Nanobody design against a TF-B3 domain-containing protein from Saliceae

Target sequence: MEMFTKQLTHIDLGRGLELPQYNSNLKPLQHIQGTLELSTIVESAAGTRLPDPVTIHCSAIRGSLVFKTGWYAIARDIGLKSGDTVTFYQEVNGGAQFKLKVRNFR

Starting nanobody, numbered sequentially along the chain: QVQLVESGGGLVQPRGSLRLSCAASGFISSIDVLSWYRQAPGKEREMVSTIIIRLGLPNYSDSVKGRFTISRDNAKNTVYLHMNSLKPEDTAVYYCNAKGTPGSPWGQGTQVTVSS

Predicted complex (target, then binder):
């Protein structure tokens, strides 16, 4: 189940991934106090998965939800660039497991 | 309208375990988040644990992380708080709260007492 899709900016790569505002799938996260930990499988544009899921920290910063800890390692490890698109999914098997897929800007 | 009823509180010895239940009824499809809070005498009510219902995604305060587990049973519209390794400082009235629905209702509370 797709949570969001976003085309990355240089700010997303440098200061953390800002999640899309006014997204009904993300609305429940706004009720969480403090930092939320999300486990995500990471899949490159070529379909290659990182060997282990990555823990991402999500928190509210100036009223926006942002991925920071863990996100930078993903961006570095798969070589994300401004203009690339990420799609974030919840795995449907009833666990709190997510997947992040990438499409390179071409 | 959403109603919440807590149960499962009681007296327990240190290092013991207890399971609290929060049963939801009414327009439950409107609930985004179900949370456990607690309030000890003379203290402010504090968040203990939270679950995003649709995602099954839990969150915990630092004081209970590793000892408490929140879970849900969708068939019974019930959220559980499994409390292990209980300490006297866990003594409080435990409240269930729903967000995403009008009024953000609370349950009546259930007393947990950990004897020293």
């Amino acid at each position: 189940m797709e949570m969001f899709t976003k085309q990355l900016t240089h700010i997303d790569l440098g200061r953390g991934l800002e999640l899309p505002q006014y997204n009904s799938n993300l609305k429940p996260l706004q009720h969480i106090q403090g930092t939320l930990e999300l486990s995500t499988i990471v899949e490159s544009a070529a379909g290659t998965r990182l060997p282990d899921p990555v823990t991402i920290h999500c928190s509210a910063i100036r009223g926006s939800l942002v991925f920071k800890t863990g996100w930078y390692a993903i961006a570095r490890d798969i070589g994300l660039k401004s203009g690339d698109t990420v799609t974030f999914y919840q795995e449907v098997n009833g666990g709190a497991q997510f997947k992040l897929k990438v499409r390179n800007f071409r | 309208q959403v109603q919440l009823v807590e149960s499962g509180g009681g007296l327990v010895q240190p290092r013991g375990s207890l399971r609290l239940s929060c049963a939801a009824s009414g327009f439950i499809s409107s609930i985004d988040v179900l949370s456990w809070y607690r309030q000890a005498p003379g203290k402010e009510r504090e968040m203990v644990s939270t679950i995003i219902i649709r995602l099954g995604l839990p969150n915990y305060s630092d004081s209970v992380k590793g000892r408490f587990t929140i879970s849900r049973d969708n068939a019974k519209n019930t959220v559980y708080l499994h409390m292990n390794s209980l300490k006297p400082e866990d003594t409080a009235v435990y409240y269930c709260n729903a967000k995403g629905t009008p009024g953000s209702p609370w349950g009546q509370g259930t007393q947990v007492t950990v004897s020293s």

All structures and effects on binding described here were computed, not measured.

The first trial, T50->I + L55->W + L57->M, left the binder no more or less sticky in the prediction, so the starting design remained the incumbent. Binder position 50 still touched target I32, and M57 lay against target L36, L38 and F98 as leucine had. W55 reached beyond target M3 to P28, L29 and F98, but neighbouring CDR2 residues lost contacts with target L29 and the N25 backbone. Gains and losses may have cancelled.

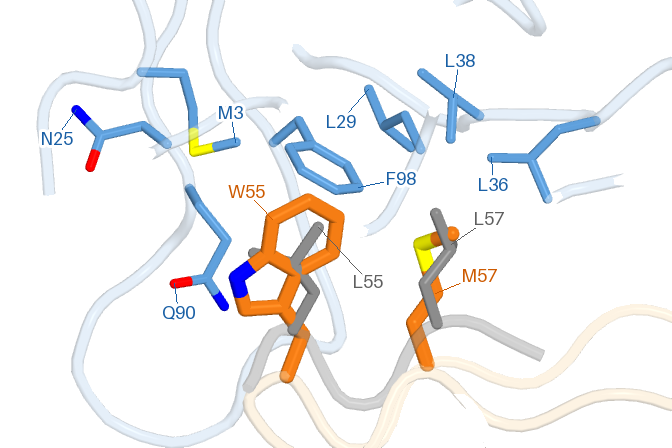
L55->W and L57->M near target M3, L29, L36 and F98, with old side chains gray, new ones orange and target residues blue. These views use one predicted model apiece and draw its polar contacts as dashes; some don't hold up in repeat predictions, and the text doesn't count them.

The binder carrying D32->E roughly matched the incumbent in predicted binding and was not kept. The longer CDR1 side chain preserved the salt bridge to target K27 and the contact with P28. It also formed a hydrogen bond to target H31, which brought no clear benefit.

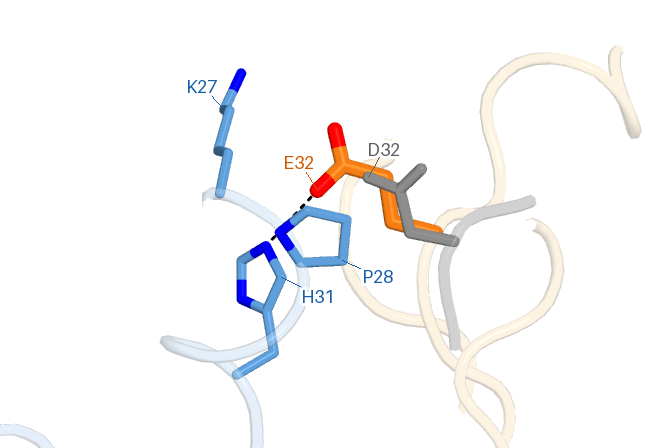
D32->E with target K27, P28 and H31.

With D32->L, predicted binding deteriorated sharply, and no reliable bound pose emerged. Leucine is close to aspartate in size but cannot form a salt bridge with target K27. Since glutamate had been tolerated, the negative charge was probably what mattered.

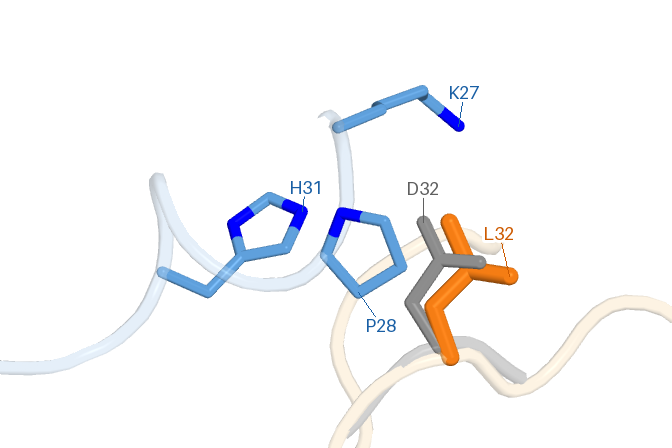
D32->L laid onto the earlier pose, with target K27, P28 and H31.

Predicted binding after R54->S + L55->I + L57->F was weaker, and the binder's placement was uncertain. Serine was probably too short to repeat the hydrogen bonds from R54 to target N25, while the other changes reshaped hydrophobic side chains facing target M3, L36, L38 and F98. Their separate effects could not be distinguished.

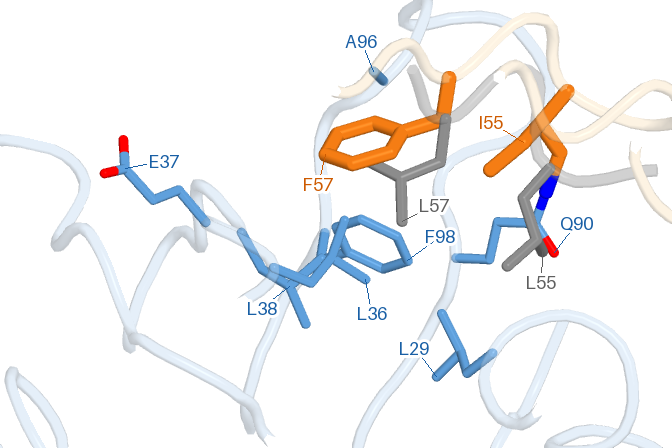
L57->F and L55->I near target L29, L36, L38, Q90 and F98.

L57->E made the binder far less sticky in the model, which found no convincing pose. The leucine had rested on target L36, L38 and F98. Burying a carboxylate against such a greasy patch would strip it of water without supplying a partner, a likely reason for the loss.

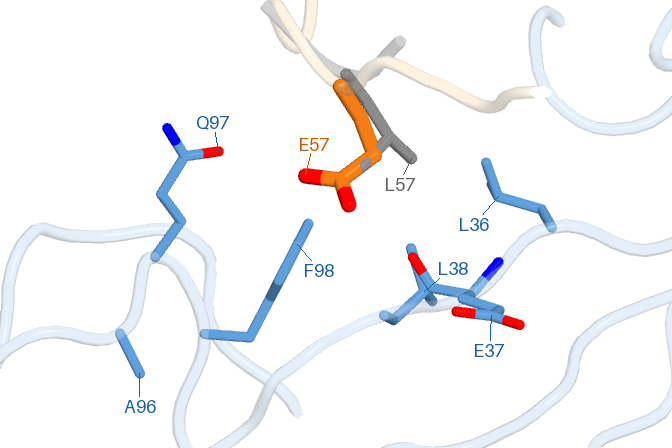
L57->E beside target L36, L38 and F98.

The variant with L57->F alone underperformed the incumbent in predicted binding, again without a dependable pose. Phenylalanine is hydrophobic, so that property was evidently not enough. Its rigid, flat ring may have fitted the patch around target L36 and F98 less well than leucine did.

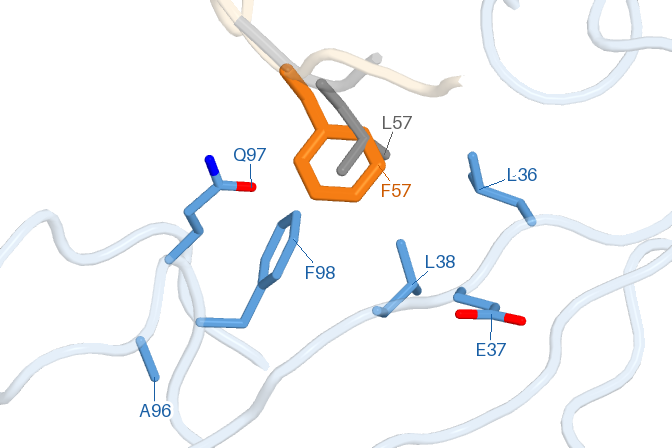
L57->F with target L36, L38, A96 and F98.

With D32->E + L55->Y + T101->D, predicted binding improved, and this design became the incumbent. Binder E32 kept the salt bridge to target K27 and hydrogen bonded to H31. Y55 retained contact with target M3 and Q90, added L29 and F98, and hydrogen bonded to the N25 backbone, which binder R54 released. In CDR3, D101 just grazed target K27, where threonine had made no lasting contact. Tyrosine, with a ring for packing and a hydroxyl for bonding, plausibly suited its mixed surroundings, but the gain belonged to the set as a whole.

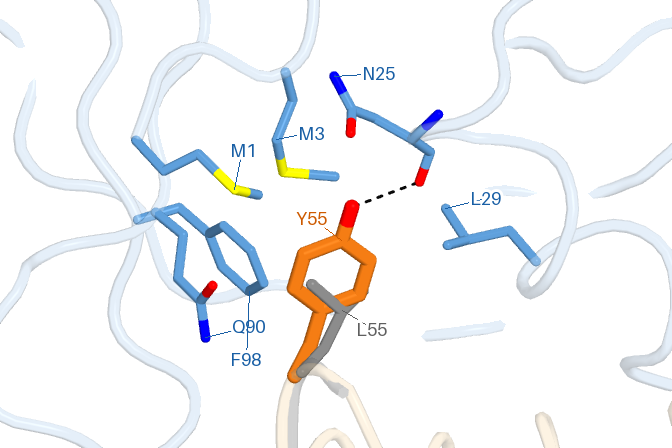
L55->Y among target M3, N25, L29, Q90 and F98.

Predicted binding after P102->G was about the same, and proline stayed. Neither residue made steady contact with the target from this CDR3 position. Next door, binder D101 gained a salt bridge to target K27, while R54 lost a hydrogen bond to the target S24 backbone.

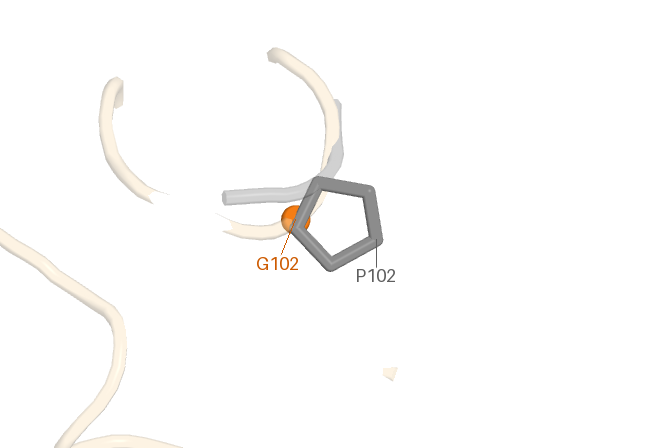
P102->G, with no target residue close enough to be drawn.

E32->D + I52->V + R54->Y rendered the binder less sticky in the prediction. D32 and V52 kept the target partners of their predecessors, but Y54 lost arginine's hydrogen bonds to target S24 and N25 and only brushed M1, Q90, N93 and G94. Elsewhere, binder R72 gained a hydrogen bond to the target G94 backbone, and binder N59 lost contact with target L36. The contacts made position 54 the main suspect, though it was not changed alone.

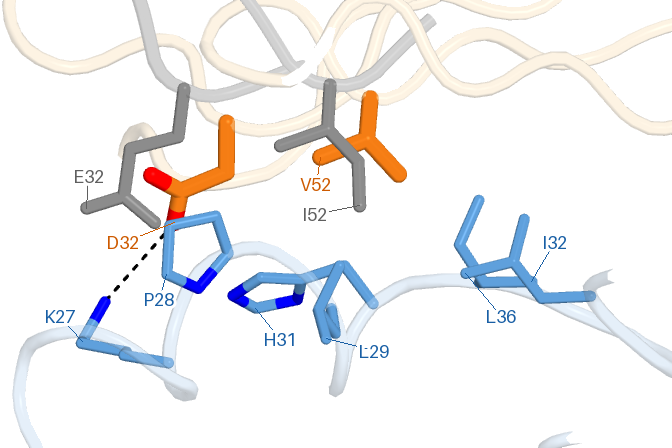
E32->D and I52->V near target K27, P28, L29, H31 and I32.

The binder carrying Y55->R fell far short of the incumbent in predicted binding and could not be placed reliably. Tyrosine had covered target M3, L29, Q90 and F98. Arginine can donate hydrogen bonds too, but its charge was probably unwelcome on this largely nonpolar surface.

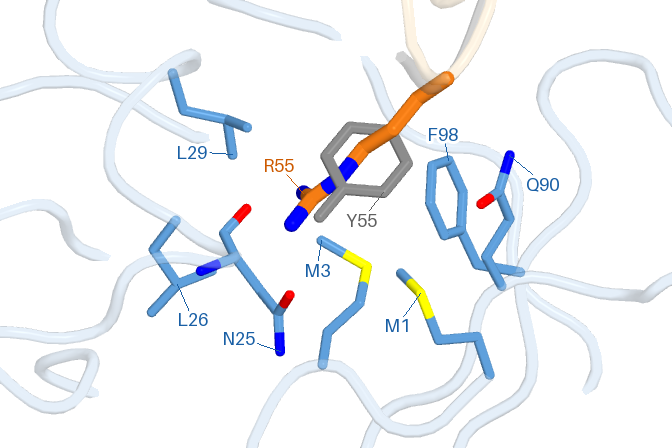
Y55->R laid onto the earlier pose, with target M3, N25, L29, Q90 and F98.

With L57->T, computed binding dropped steeply, leaving no trustworthy pose. Threonine is shorter than leucine and carries a hydroxyl. It would presumably leave target L36, L38 and F98 poorly covered while bringing a polar group close to them.

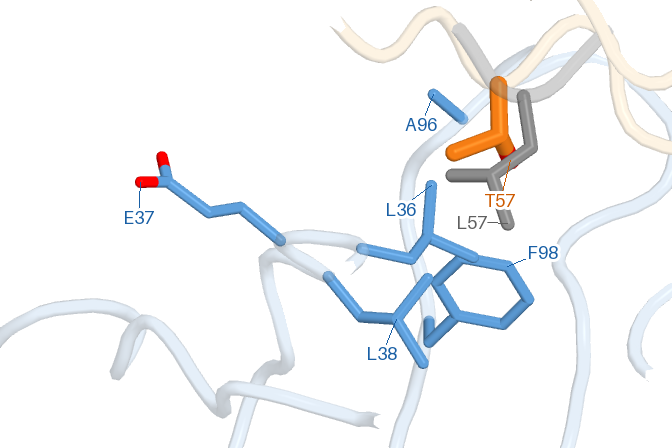
L57->T beside target L36, L38 and F98.

Predicted binding after L57->W was weaker. The large ring kept leucine's partners and reached target M3 and L29 as well. Around it, the interface rearranged: some contacts formed, but binder R54 lost its hydrogen bond to target N25, Y55 left target L29, and N59 left target I32. Touching more of the target did not help, perhaps because the extra bulk displaced its neighbours.

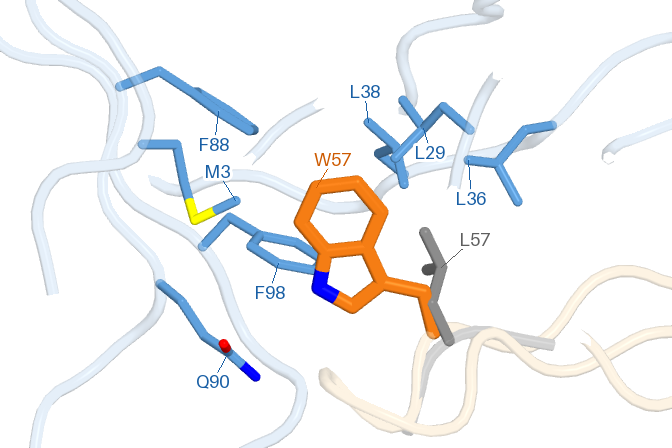
L57->W among target M3, L29, L36, L38 and F98.

I52->F + L57->Y + N59->I left the binder much less sticky in the model, with no credible pose. Aromatic rings replaced aliphatic side chains that had fitted against target L29, I32, L36 and L38, and isoleucine lacked the amide with which binder N59 probably bonded to the target Q33 backbone. Crowding, a lost bond or both could have been responsible.

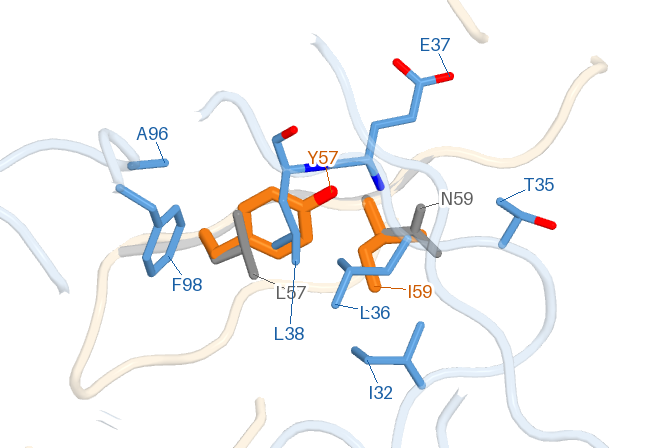
L57->Y and N59->I laid onto the earlier pose, near target I32, T35, L36 and F98.

The variant with V33->T outperformed the incumbent in predicted binding and replaced it. Threonine has nearly the shape of valine, and this CDR1 residue still rested on target H31. Binder M47 gained contact with target Q33 and D101 formed a salt bridge to target K27, while I52 lost target P28 and K65 lost a salt bridge to target E37. A hydroxyl may suit the polar histidine better than a methyl does, but no new bond there explained the gain.

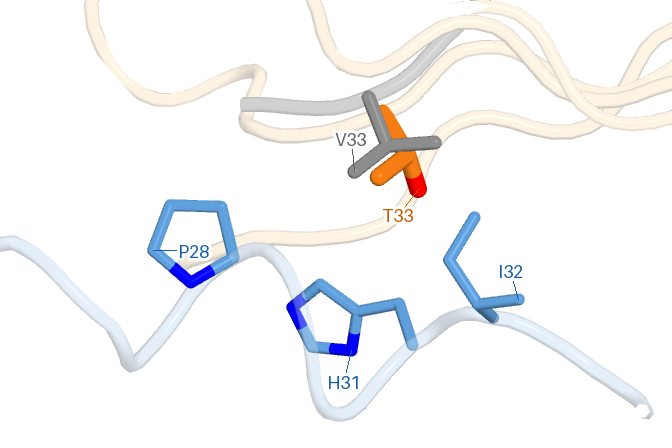
V33->T with target P28, H31 and I32.

With T33->N + Y55->K + N59->S, predicted binding deteriorated greatly, and the pose was unresolved. Lysine put a positive charge where tyrosine had met target M3, L29 and F98, echoing the arginine trial. The other changes altered the side chains facing target H31 and the Q33 backbone, so they may have contributed.

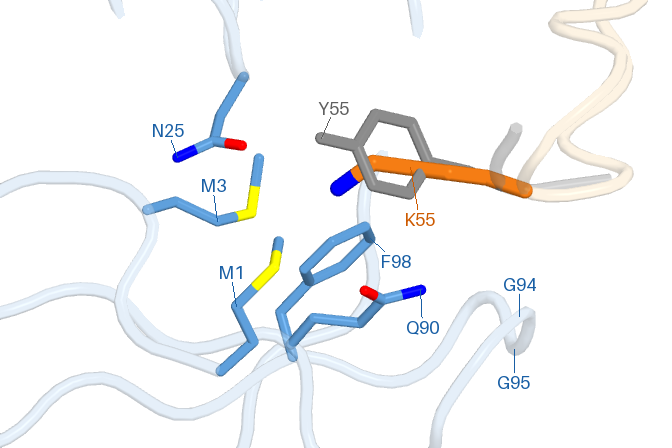
Y55->K laid onto the earlier pose, with target M3, N25, Q90 and F98.

Predicted binding after I52->W was far weaker, with no well-defined complex. Binder I52 had nestled against target L29, I32 and L36. Valine had kept this position's contacts in an earlier combination, whereas tryptophan was probably too large for the space.

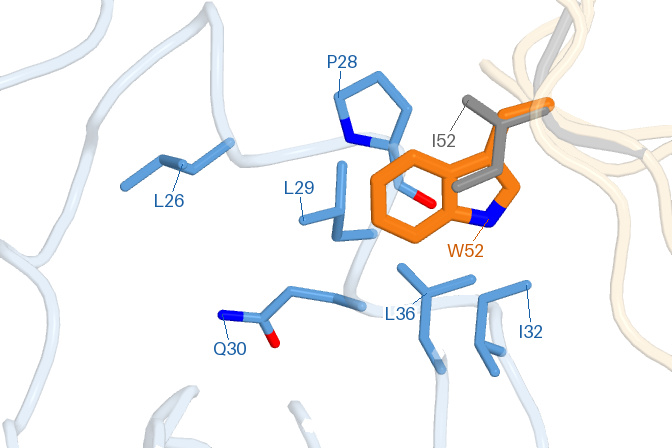
I52->W laid onto the earlier pose, with target P28, L29, I32 and L36.

T50->I + Y55->R + K99->I made the binder far less sticky in the prediction, and its position could not be established. Arginine at 55 had already caused a large loss alone and could account for this one. Little could therefore be learned about the isoleucines, which replaced residues touching target I32 and H31.

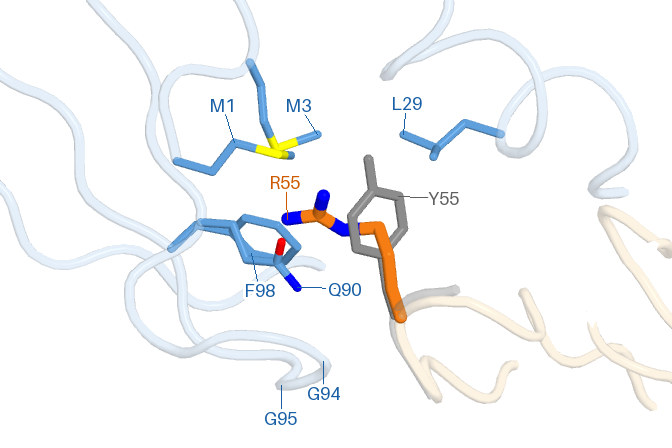
Y55->R laid onto the earlier pose, near target M3, L29, Q90 and F98.

The binder carrying P58->A surpassed the incumbent in predicted binding and took its place. Both residues only skimmed target L36, and no new contact explained the result. Removing the proline ring may have let the backbone between binder L57 and N59 settle more comfortably.

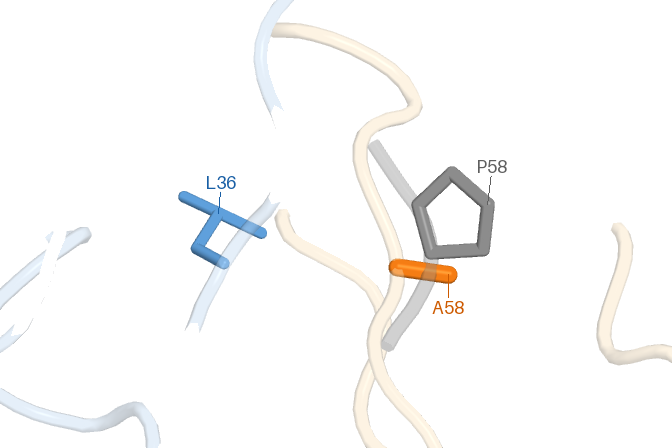
P58->A beside target L36.

With E32->D + Y55->P + N59->V, predicted binding fell heavily, and no reliable pose remained. Aspartate at 32 had paired with target K27 before, making it the least likely cause. Proline removed the ring that covered target M3, L29 and F98 and constrained the loop, while valine could not reproduce asparagine's side-chain hydrogen bonding near the target Q33 and T35 backbone.

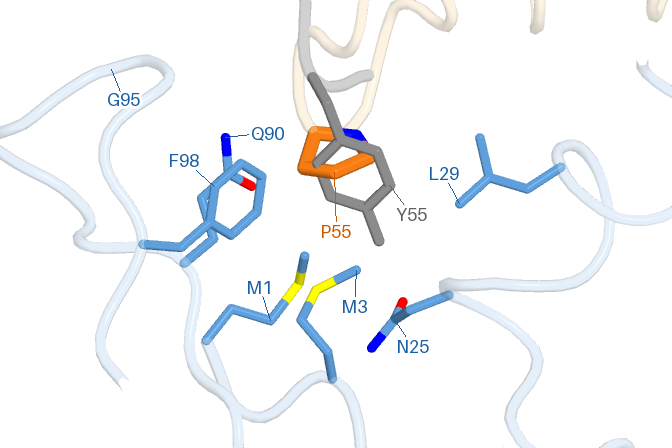
Y55->P near target M3, N25, L29, Q90 and F98.

The best design overall carried D32->E + V33->T + L55->Y + P58->A + T101->D. Its interface was modelled with confidence, and its predicted binding was far better than that of the start.

Final sequence: QVQLVESGGGLVQPRGSLRLSCAASGFISSIETLSWYRQAPGKEREMVSTIIIRYGLANYSDSVKGRFTISRDNAKNTVYLHMNSLKPEDTAVYYCNAKGDPGSPWGQGTQVTVSS

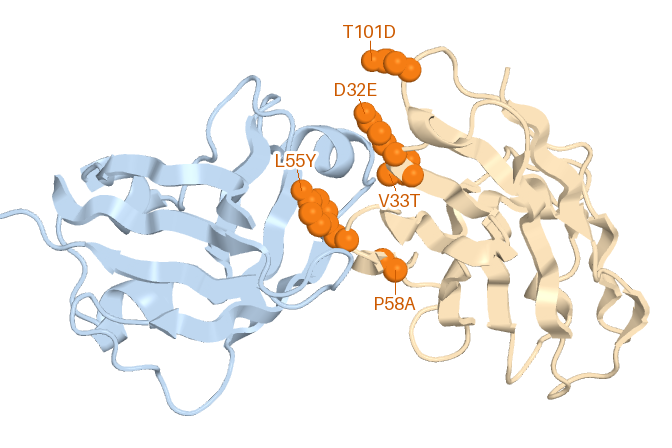
The final complex, with the target pale blue, the binder pale orange and the side chains that differ from the start as orange spheres.

The predictions favored a closely fitted hydrophobic core in CDR2. Binder position 57 did best with leucine against target L36, L38, A96 and F98, and methionine was tolerated in one combination. Position 52 suited a compact aliphatic residue against target L29 and I32. At 55, the best design used tyrosine, covering target M3, L29, Q90 and F98 while bonding to the N25 backbone.

Around that core, the predictions favored polar partners: an acid at binder position 32 for target K27, joined by D101, and threonine at 33 against target H31. Alanine was preferred to proline at 58. Binder R54 and N59, which hydrogen bonded to target N25 and to the Q33 and T35 backbone respectively, looked worth keeping, although they were only replaced in combinations. The changes to avoid, on these predictions, were removal of the acid at 32, positive charge at 55, charged or small polar residues at 57, and bulky aromatic rings at 52 or 57.